# Residue replacements in an antibody Fv against a molybdopterin synthase subunit

The target is the sulfur carrier subunit of a bacterial molybdopterin synthase. Its site spans helical, strand and loop residues, including the C-terminal tail.

Target sequence: MIKINIEAFAILRDFFGKEFLEYEVPEGTTAQELLKLIAESYPQSEQILNVTRVAHRDEYLSHDEVLIENGSYALIPPVSGG

Starting Fv: VH: DVQLQESGPSLVKPSQTLSLTCSVTGDSVSRDGWSWIRKFPGNRLEYMGFVNVLGITYYNPSLKSRISITRDTSKNQYYLDLNSVTTEDTATYYCANFDEDYWGQGTLVTVSA VL: DIVLTQSPATLSVTPGNSVSLSCRASQSVLMFLHWYQQKSHESPRLLIKYASTLMSGIPSRFSGSGSGTDFTLSINSVETEDFGMYFCQQSLDELVTFGGGTKLEIK

Structure prediction before any mutation:
Amino acid sequence: MIKINIEAFAILRDFFGKEFLEYEVPEGTTAQELLKLIAESYPQSEQILNVTRVAHRDEYLSHDEVLIENGSYALIPPVSGG
Amino acid sequence: DVQLQESGPSLVKPSQTLSLTCSVTGDSVSRDGWSWIRKFPGNRLEYMGFVNVLGITYYNPSLKSRISITRDTSKNQYYLDLNSVTTEDTATYYCANFDEDYWGQGTLVTVSA
Amino acid sequence: DIVLTQSPATLSVTPGNSVSLSCRASQSVLMFLHWYQQKSHESPRLLIKYASTLMSGIPSRFSGSGSGTDFTLSINSVETEDFGMYFCQQSLDELVTFGGGTKLEIK
């Protein structure tokens, strides 16, 4: 298991009830797998997460990019997430 | 408290570049996304584009060759440049944040010879 | 482009009566549909986000419903301060679009 930090934007803050989460995932988890794991924890967010992008260091990740220990990841839903 | 205020010319001649500034207080420009929206005479709204929290821009395809949205984190401002304007660009221009719950008051820009 | 068609274009109502405003999308926008009010000489004001979530500070007489392509803004017991323009906006697509608006006016 590795620890990662997640910053939620827009409606995802509402579904999670907070802007920042500390999350534990299996070593080797990809950006796409992260979104699936979050959807399992927050089923009401699944439809949004299907259109959400994961970013690290101000760049979007590819779906198969592997997460790193203590990495900080932003979840960016569509533009007007208001 | 987030506040946005548009500034720039109220009159621009055809073929010139329309340049507007949105000044932001109460939040950092680098921690949110920011939009430009305009309202034409006749109450039609058009989303012009945005710069997101990553600094990535997205432009309305109808404006793509003419529009630029940039930000300056040291001044806590973001900008609209619209090149080669015509009288059809006469509108009230609004800046707004990513969540669109904070809007500027709007600035009327008239394009006229 | 995702086209949003609002109907009716104008709605005349006596204060105290209830109304419904329609917004139809040319393709599914899921729940990414938002409602704005704009009164004369004011900036747009966000009323409802994500089809049905009422914004803080907006009176509970406002509500939103729908998903996909067919959305409704409802105002129970219209008050005099409610008159003005109402716009829907979709944000699923990177090209954000607005509806043409419904004017709510006193009968």
């Amino acid at each position: 298991m590795i620890k990662i930090n997640i910053e939620a934007f827009a409606i995802l803050r509402d579904f999670f009830g907070k802007e920042f989460l500390e999350y534990e995932v299996p070593e080797g988890t990809t950006a796409q797998e992260l979104l699936k794991l979050i959807a399992e924890s927050y089923p009401q967010s699944e439809q949004i997460l299907n259109v959400t992008r994961v970013a690290h260091r101000d760049e979007y990740l590819s779906h198969d990019e592997v997460l790193i220990e203590n990495g900080s990841y932003a979840l960016i839903p569509p533009v007007s997430g208001g | 408290d987030v506040q946005l205020q548009e500034s720039g010319p109220s009159l621009v001649k055809p073929s010139q570049t329309l340049s507007l500034t949105c000044s932001v207080t109460g939040d950092s420009v680098s921690r949110d996304g920011w939009s430009w929206i305009r309202k034409f005479p006749g109450n039609r709204l058009e989303y012009m584009g945005f710069v997101n929290v990553l600094g990535i821009t997205y432009y309305n395809p109808s404006l793509k060759s003419r529009i630029s949205i940039t930000r300056d984190t040291s001044k806590n401002q973001y900008y609209l440049d619209l090149n080669s304007v015509t009288t059809e660009d006469t509108a009230t221009y609004y800046c707004a944040n990513f969540d669109e719950d904070y809007w500027g008051q709007g600035t009327l820009v008239t394009v006229s010879a | 482009d995702i086209v949003l068609t609002q109907s009716p274009a104008t709605l005349s109502v006596t204060p105290g009566n209830s109304v419904s405003l329609s917004c139809r999308a040319s393709q599914s926008v899921l729940m990414f549909l938002h409602w704005y009010q704009q009164k004369s000489h004011e900036s747009p004001r966000l009323l409802i986000k994500y089809a049905s979530t009422l914004m803080s500070g907006i009176p509970s007489r406002f509500s939103g419903s729908g998903s996909g392509t067919d959305f409704t803004l409802s105002i129970n017991s219209v008050e005099t301060e409610d008159f003005g323009m109402y716009f829907c906006q979709q944000s699923l697509d990177e090209l954000v679009t607005f509806g043409g608006g419904t004017k709510l006016e006193i009968k």

Numbering is sequential along each chain. Binder residues are marked VH or VL, and unmarked residues belong to the target. All structures and binding outcomes are computed, and none has been measured. Each step modifies the baseline, the best design so far.

## Step 1: VH F98R and VL E94I

VH F98, in CDR-H3, packs against V79, which VL E94 only grazes. Once both replacements are made, the predicted interaction is severely undermined. No reliable pose emerges, but a charge may be poorly suited to nonpolar V79.

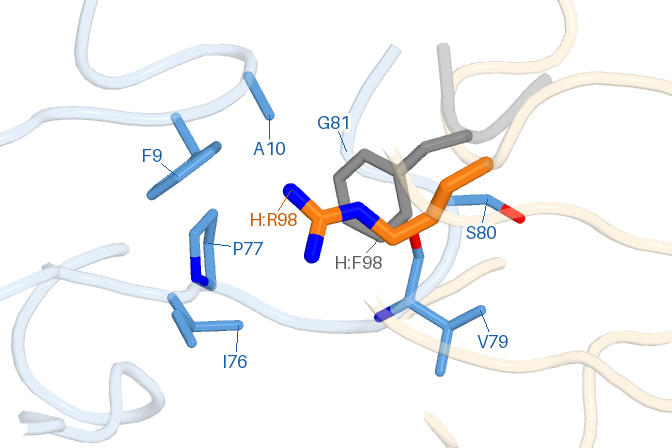
VH F98R overlaid on the earlier pose near V79 and S80, with the old side chain gray, the new one orange and target residues blue. Here and below, any dashes link polar atoms that lie close in one sampled model; the text counts only contacts that most of the models share.

## Step 2: VH F50Y and VL S91H/E94D

VH F50 rests on V79, VL S91 lies against S80, and VL E94 skims V79. Against the baseline, this set likely loses on binding. The pose is uncertain, so crowding of the tail by the two larger side chains is only a conjecture.

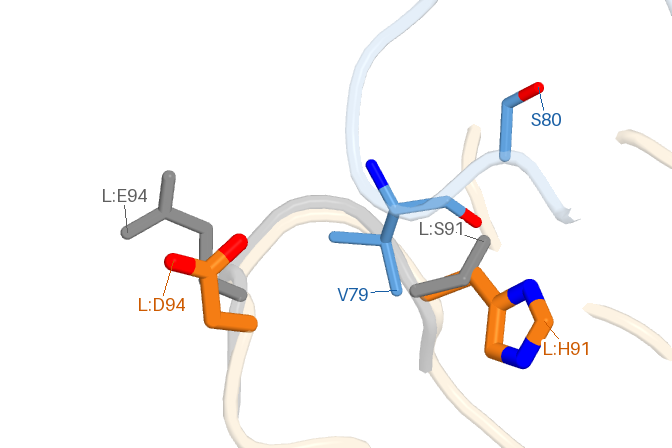
VL S91H/E94D beside V79 and S80.

## Step 3: VH L54I and VL M31I

VH L54, in CDR-H2, contacts A55, D58, Y60 and I76, while VL M31, in CDR-L1, contacts I11 and I48. The prediction is enhanced binding, and this variant becomes the baseline.

VH I54 adds E59 to its partners, VL I31 retains only I48, and the VH framework reaches G82. Isoleucine, branched nearer the backbone, may fit either patch better.

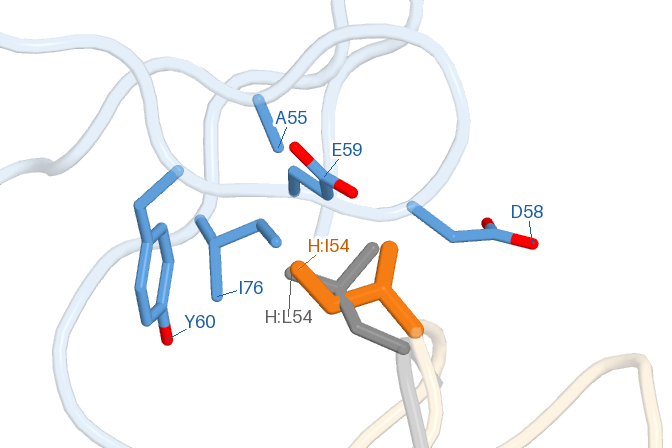
VH L54I among A55, D58, E59, Y60 and I76.

## Step 4: VH S35V/N52L and VL I31S

VH S35 hydrogen-bonds to the G82 backbone and VH N52 to Y60, while VL I31 packs against I48. With these replacements, the binder is expected to underperform the baseline badly. No dependable pose results, but the swaps remove two hydrogen-bonding groups and a hydrophobic one, any of which could matter.

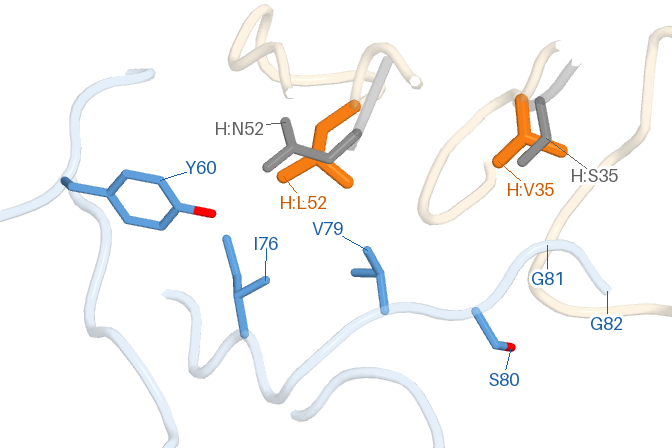
VH S35V/N52L near Y60 and G82.

## Step 5: VH Y58W/F98Y

VH Y58 has no stable contact, and VH F98 sits against V79. Should both be replaced, modelled recognition of the target deteriorates.

VH W58 remains unengaged. VH Y98 hydrogen-bonds to the P77 and V79 backbone, while VL Y50 loses its bond to S80. The new bonds may not repay the cost of burying a hydroxyl.

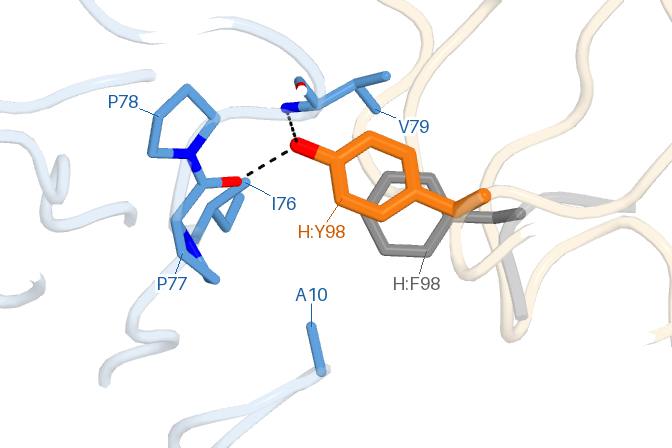
VH F98Y beside P77, P78 and V79.

## Step 6: VH G33N/D99E and VL L30I/E94D

VH D99 forms a salt bridge with R13, and VL L30 brushes Q47. VH G33 and VL E94 have no lasting partners. Together the replacements strengthen predicted binding, and all are carried forward.

VH N33 meets V79 and VL I30 settles against Q47. The longer VH E99 trades R13 for packing on A10 and hydrogen bonds to S80, while VL D94 pairs with the positive R53. Better anchoring of the tail may contribute, but no replacement is isolated.

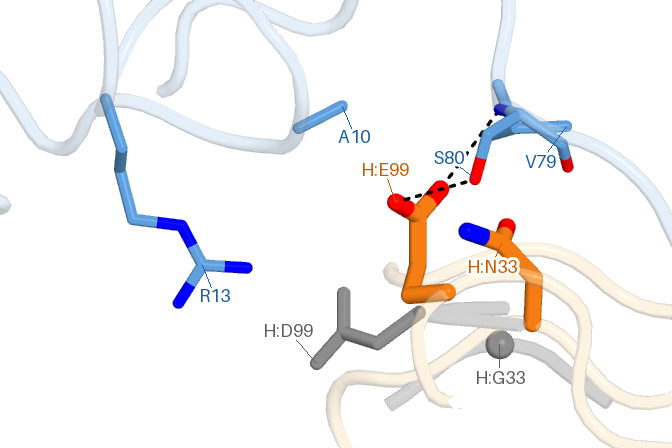
VH G33N/D99E with A10, R13, V79 and S80.

## Step 7: VH I54L/F98L

VH I54 covers A55, D58, E59, Y60 and I76, and VH F98 now lines the tail from V79 to G82. Once both become leucine, the computed interaction is greatly weakened.

VH L54 gives up E59, VL and VH together keep their general pose, and VH L98 reaches only S80. VH E99 also loses a bond to S80. Reduced coverage of both patches is a plausible cause.

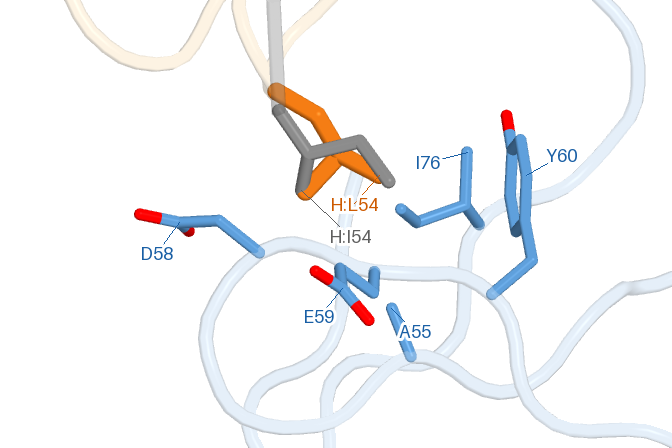
VH I54L among A55, D58, E59, Y60 and I76.

## Step 8: VH N33L and VL L92T

VH N33 touches V79, and VL L92, in CDR-L3, packs against V51. This pair likely loses to the baseline on binding by a wide margin.

VH L33 still meets V79, but the shorter VL T92 leaves V51 and barely reaches P78. Losing that hydrophobic contact, along with the bond from VH E99 to the S80 backbone, may outweigh a new salt bridge between VH E100 and R13.

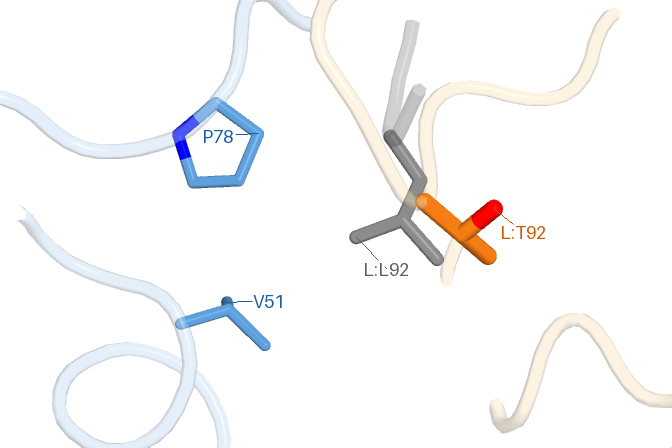
VL L92T near V51 and P78.

## Step 9: VL I31T/Y50D/S91N

VL I31 contacts I48. VL Y50 spans I11, V79 and S80 and bonds to the S80 backbone, while VL S91 bonds to that of V79. The prediction is sharply reduced binding. No credible pose is found, though aspartate is probably a poor substitute for a ring lying against hydrophobic residues.

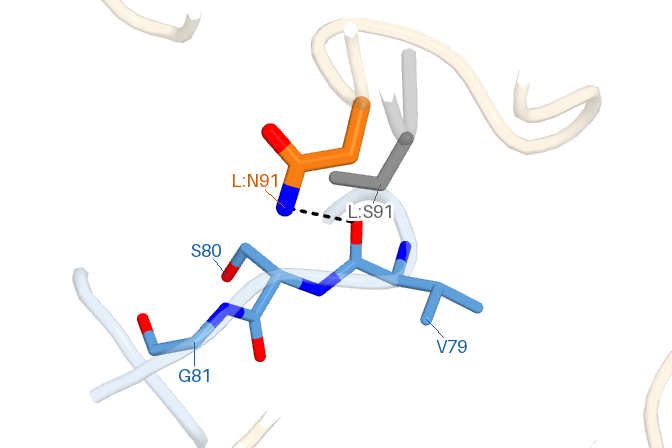
VL S91N near V79, S80 and G81.

## Step 10: VH Y58W and VL L92F

In the current baseline, VH Y58 hydrogen-bonds to R53 and Y60, and VL L92 rests on V51. With both replacements included, the binder is expected to fall far short of that baseline.

VH W58 holds neither partner, and VL F92 only grazes V51. Since threonine also loses this packing, VL position 92 may depend on leucine's shape more than on bulk.

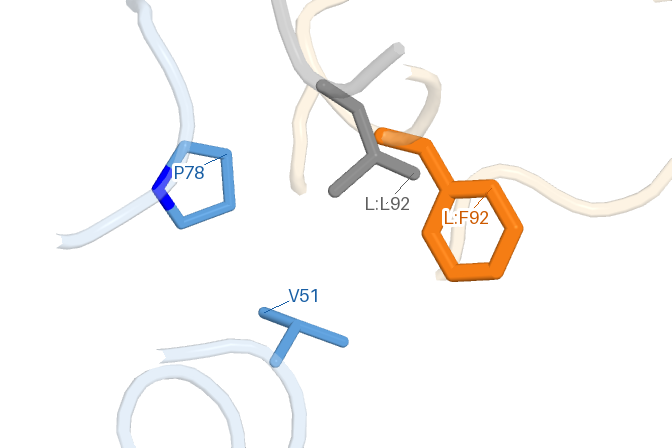
VL L92F near V51 and P78.

## Step 11: VH Y58D/F98Y

VH Y58 bonds to R53 and Y60, and VH F98 runs along V79 to G82. Should both change, predicted recognition deteriorates steeply.

VH D58 finds no steady partner, and VH Y98 covers only S80 and G81. The bond from VH E99 to the S80 backbone also disappears, suggesting a looser hold on the tail.

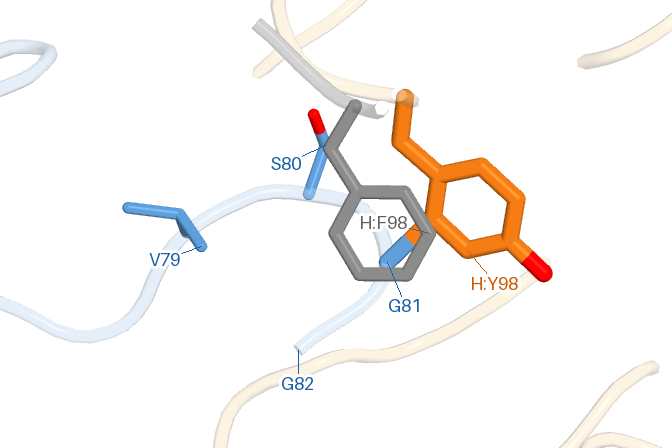
VH F98Y along V79, S80, G81 and G82.

## Step 12: VH R31I/Y58F and VL F32N

VH R31 forms salt bridges with E7 and D58, VH Y58 bonds to R53 and Y60, and VL F32 nestles among I48, V51 and P78. These replacements greatly weaken modelled binding. Without a trustworthy pose, the missing charge, hydroxyl and aromatic ring are all possible causes.

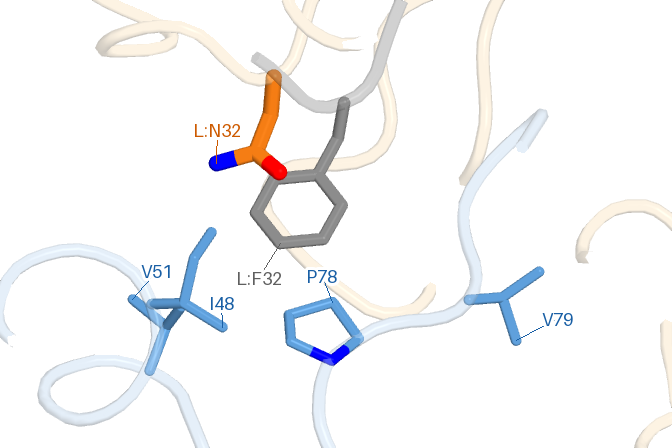
VL F32N among I48, V51 and P78.

## Step 13: VH S35N/F98M and VL V96N

VH S35 skims G82, VH F98 lines V79 to G82, and VL V96 has no persistent contact. Once these replacements are made, the predicted interaction is strengthened, giving a new baseline.

VH N35 and VL N96 both hydrogen-bond to the G81 backbone, and VH M98 lies against S80 and G81. Glycine has no side chain to grip, so amides suit it. Methionine covers less than phenylalanine, as leucine and tyrosine do, but its flexibility may let the tail settle against VH N33, Y47 and F50.

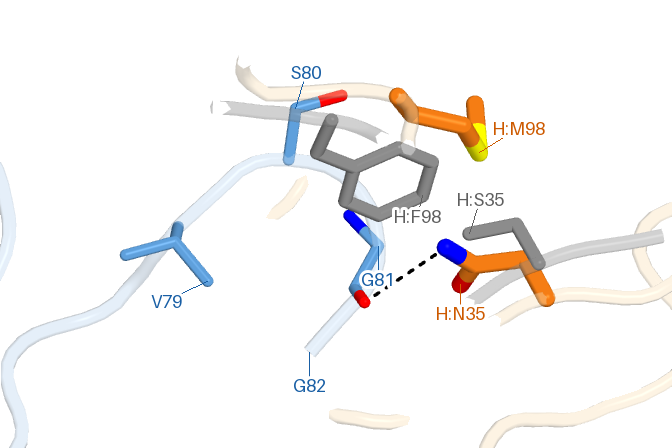
VH S35N/F98M along V79, S80, G81 and G82.

## Step 14: VH N35A/T57I

VH N35 packs against G81 and bonds to its backbone, while VH T57 makes no steady contact. Against the baseline, this pair likely wins on binding, and both replacements are kept.

VH A35 preserves the packing without the bond, and VH I57 stays unengaged. VH N52 gains G82 and VL H34 bonds to S80, though other S80 bonds disappear. Alanine may give the tail room, but the contacts do not clearly explain the gain.

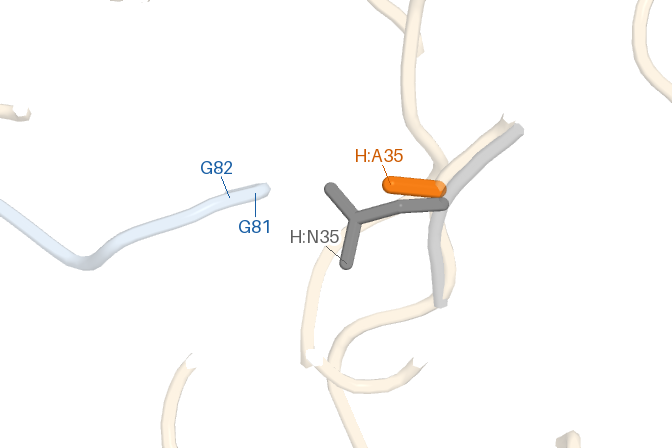
VH N35A beside G81 and G82.

## Step 15: VH I56N and VL I31V/H34S

VH I56 packs against Y60 and VL I31 against I48, while VL H34 hydrogen-bonds to S80. The prediction is much reduced binding.

VH N56 still meets Y60, but VL V31 only grazes Q47 and I48, and VL S34 hardly reaches S80. The shortened VL side chains probably leave gaps.

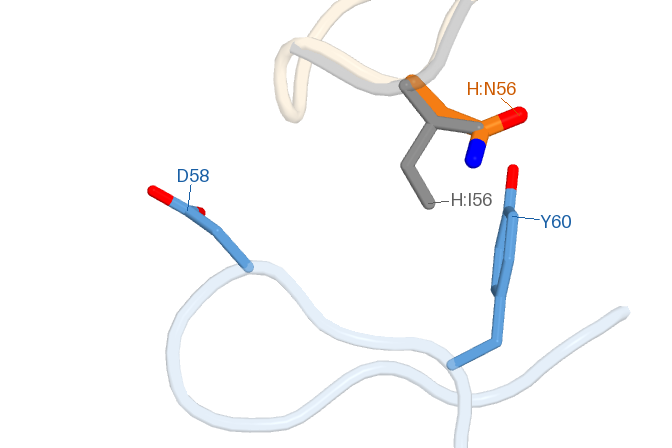
VH I56N near D58 and Y60.

## The resulting design

The best design comes from step 14. It carries VH G33N/S35A/L54I/T57I/F98M/D99E and VL L30I/M31I/E94D/V96N, and is predicted to bind far better than the starting Fv, with a confidently modelled interface.

Its sequences are: VH: DVQLQESGPSLVKPSQTLSLTCSVTGDSVSRDNWAWIRKFPGNRLEYMGFVNVIGIIYYNPSLKSRISITRDTSKNQYYLDLNSVTTEDTATYYCANMEEDYWGQGTLVTVSA VL: DIVLTQSPATLSVTPGNSVSLSCRASQSVIIFLHWYQQKSHESPRLLIKYASTLMSGIPSRFSGSGSGTDFTLSINSVETEDFGMYFCQQSLDDLNTFGGGTKLEIK

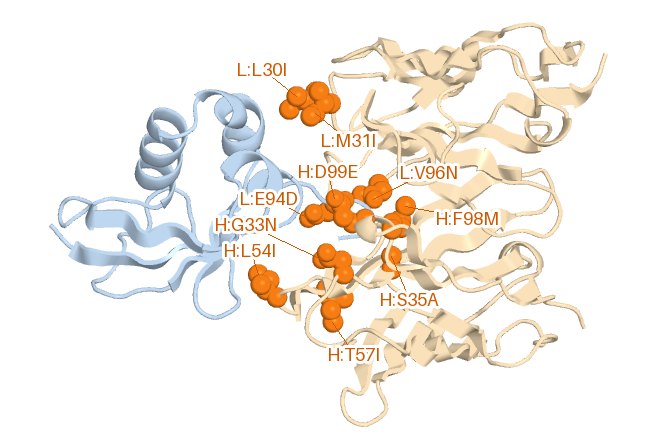
The whole complex, with the target pale blue, the binder pale orange and side chains that differ from the start as orange spheres.

## What the target favors

Because replacements come in groups, preferences at single positions are inferences. The predictions favor a close, partly polar enclosure for the tail from V79 to G82. VH E99 and VL H34, Q89 and N96 supply hydrogen bonds, while small VH A35, flexible VH M98 and aromatic VH Y47 and F50 provide packing.

On either side, they favor well-fitted hydrophobic side chains. VL I30, I31, F32 and L92 cover the patch formed by Q47, I48, V51 and P78, and VL Y50 covers I11. VH V53 meets F9, and VH I54 and I56 flank Y60. Polar partners complete the interface, with VH N52 bonding to Y60 and acidic VL D94 pairing with R53.

The predictions discourage smaller or polar side chains at VL 31, 32 and 50, threonine or phenylalanine at VL 92, and arginine, tyrosine or leucine at VH 98. Every variant that replaces VH Y58 also fares worse, although that residue is not among the final contacts.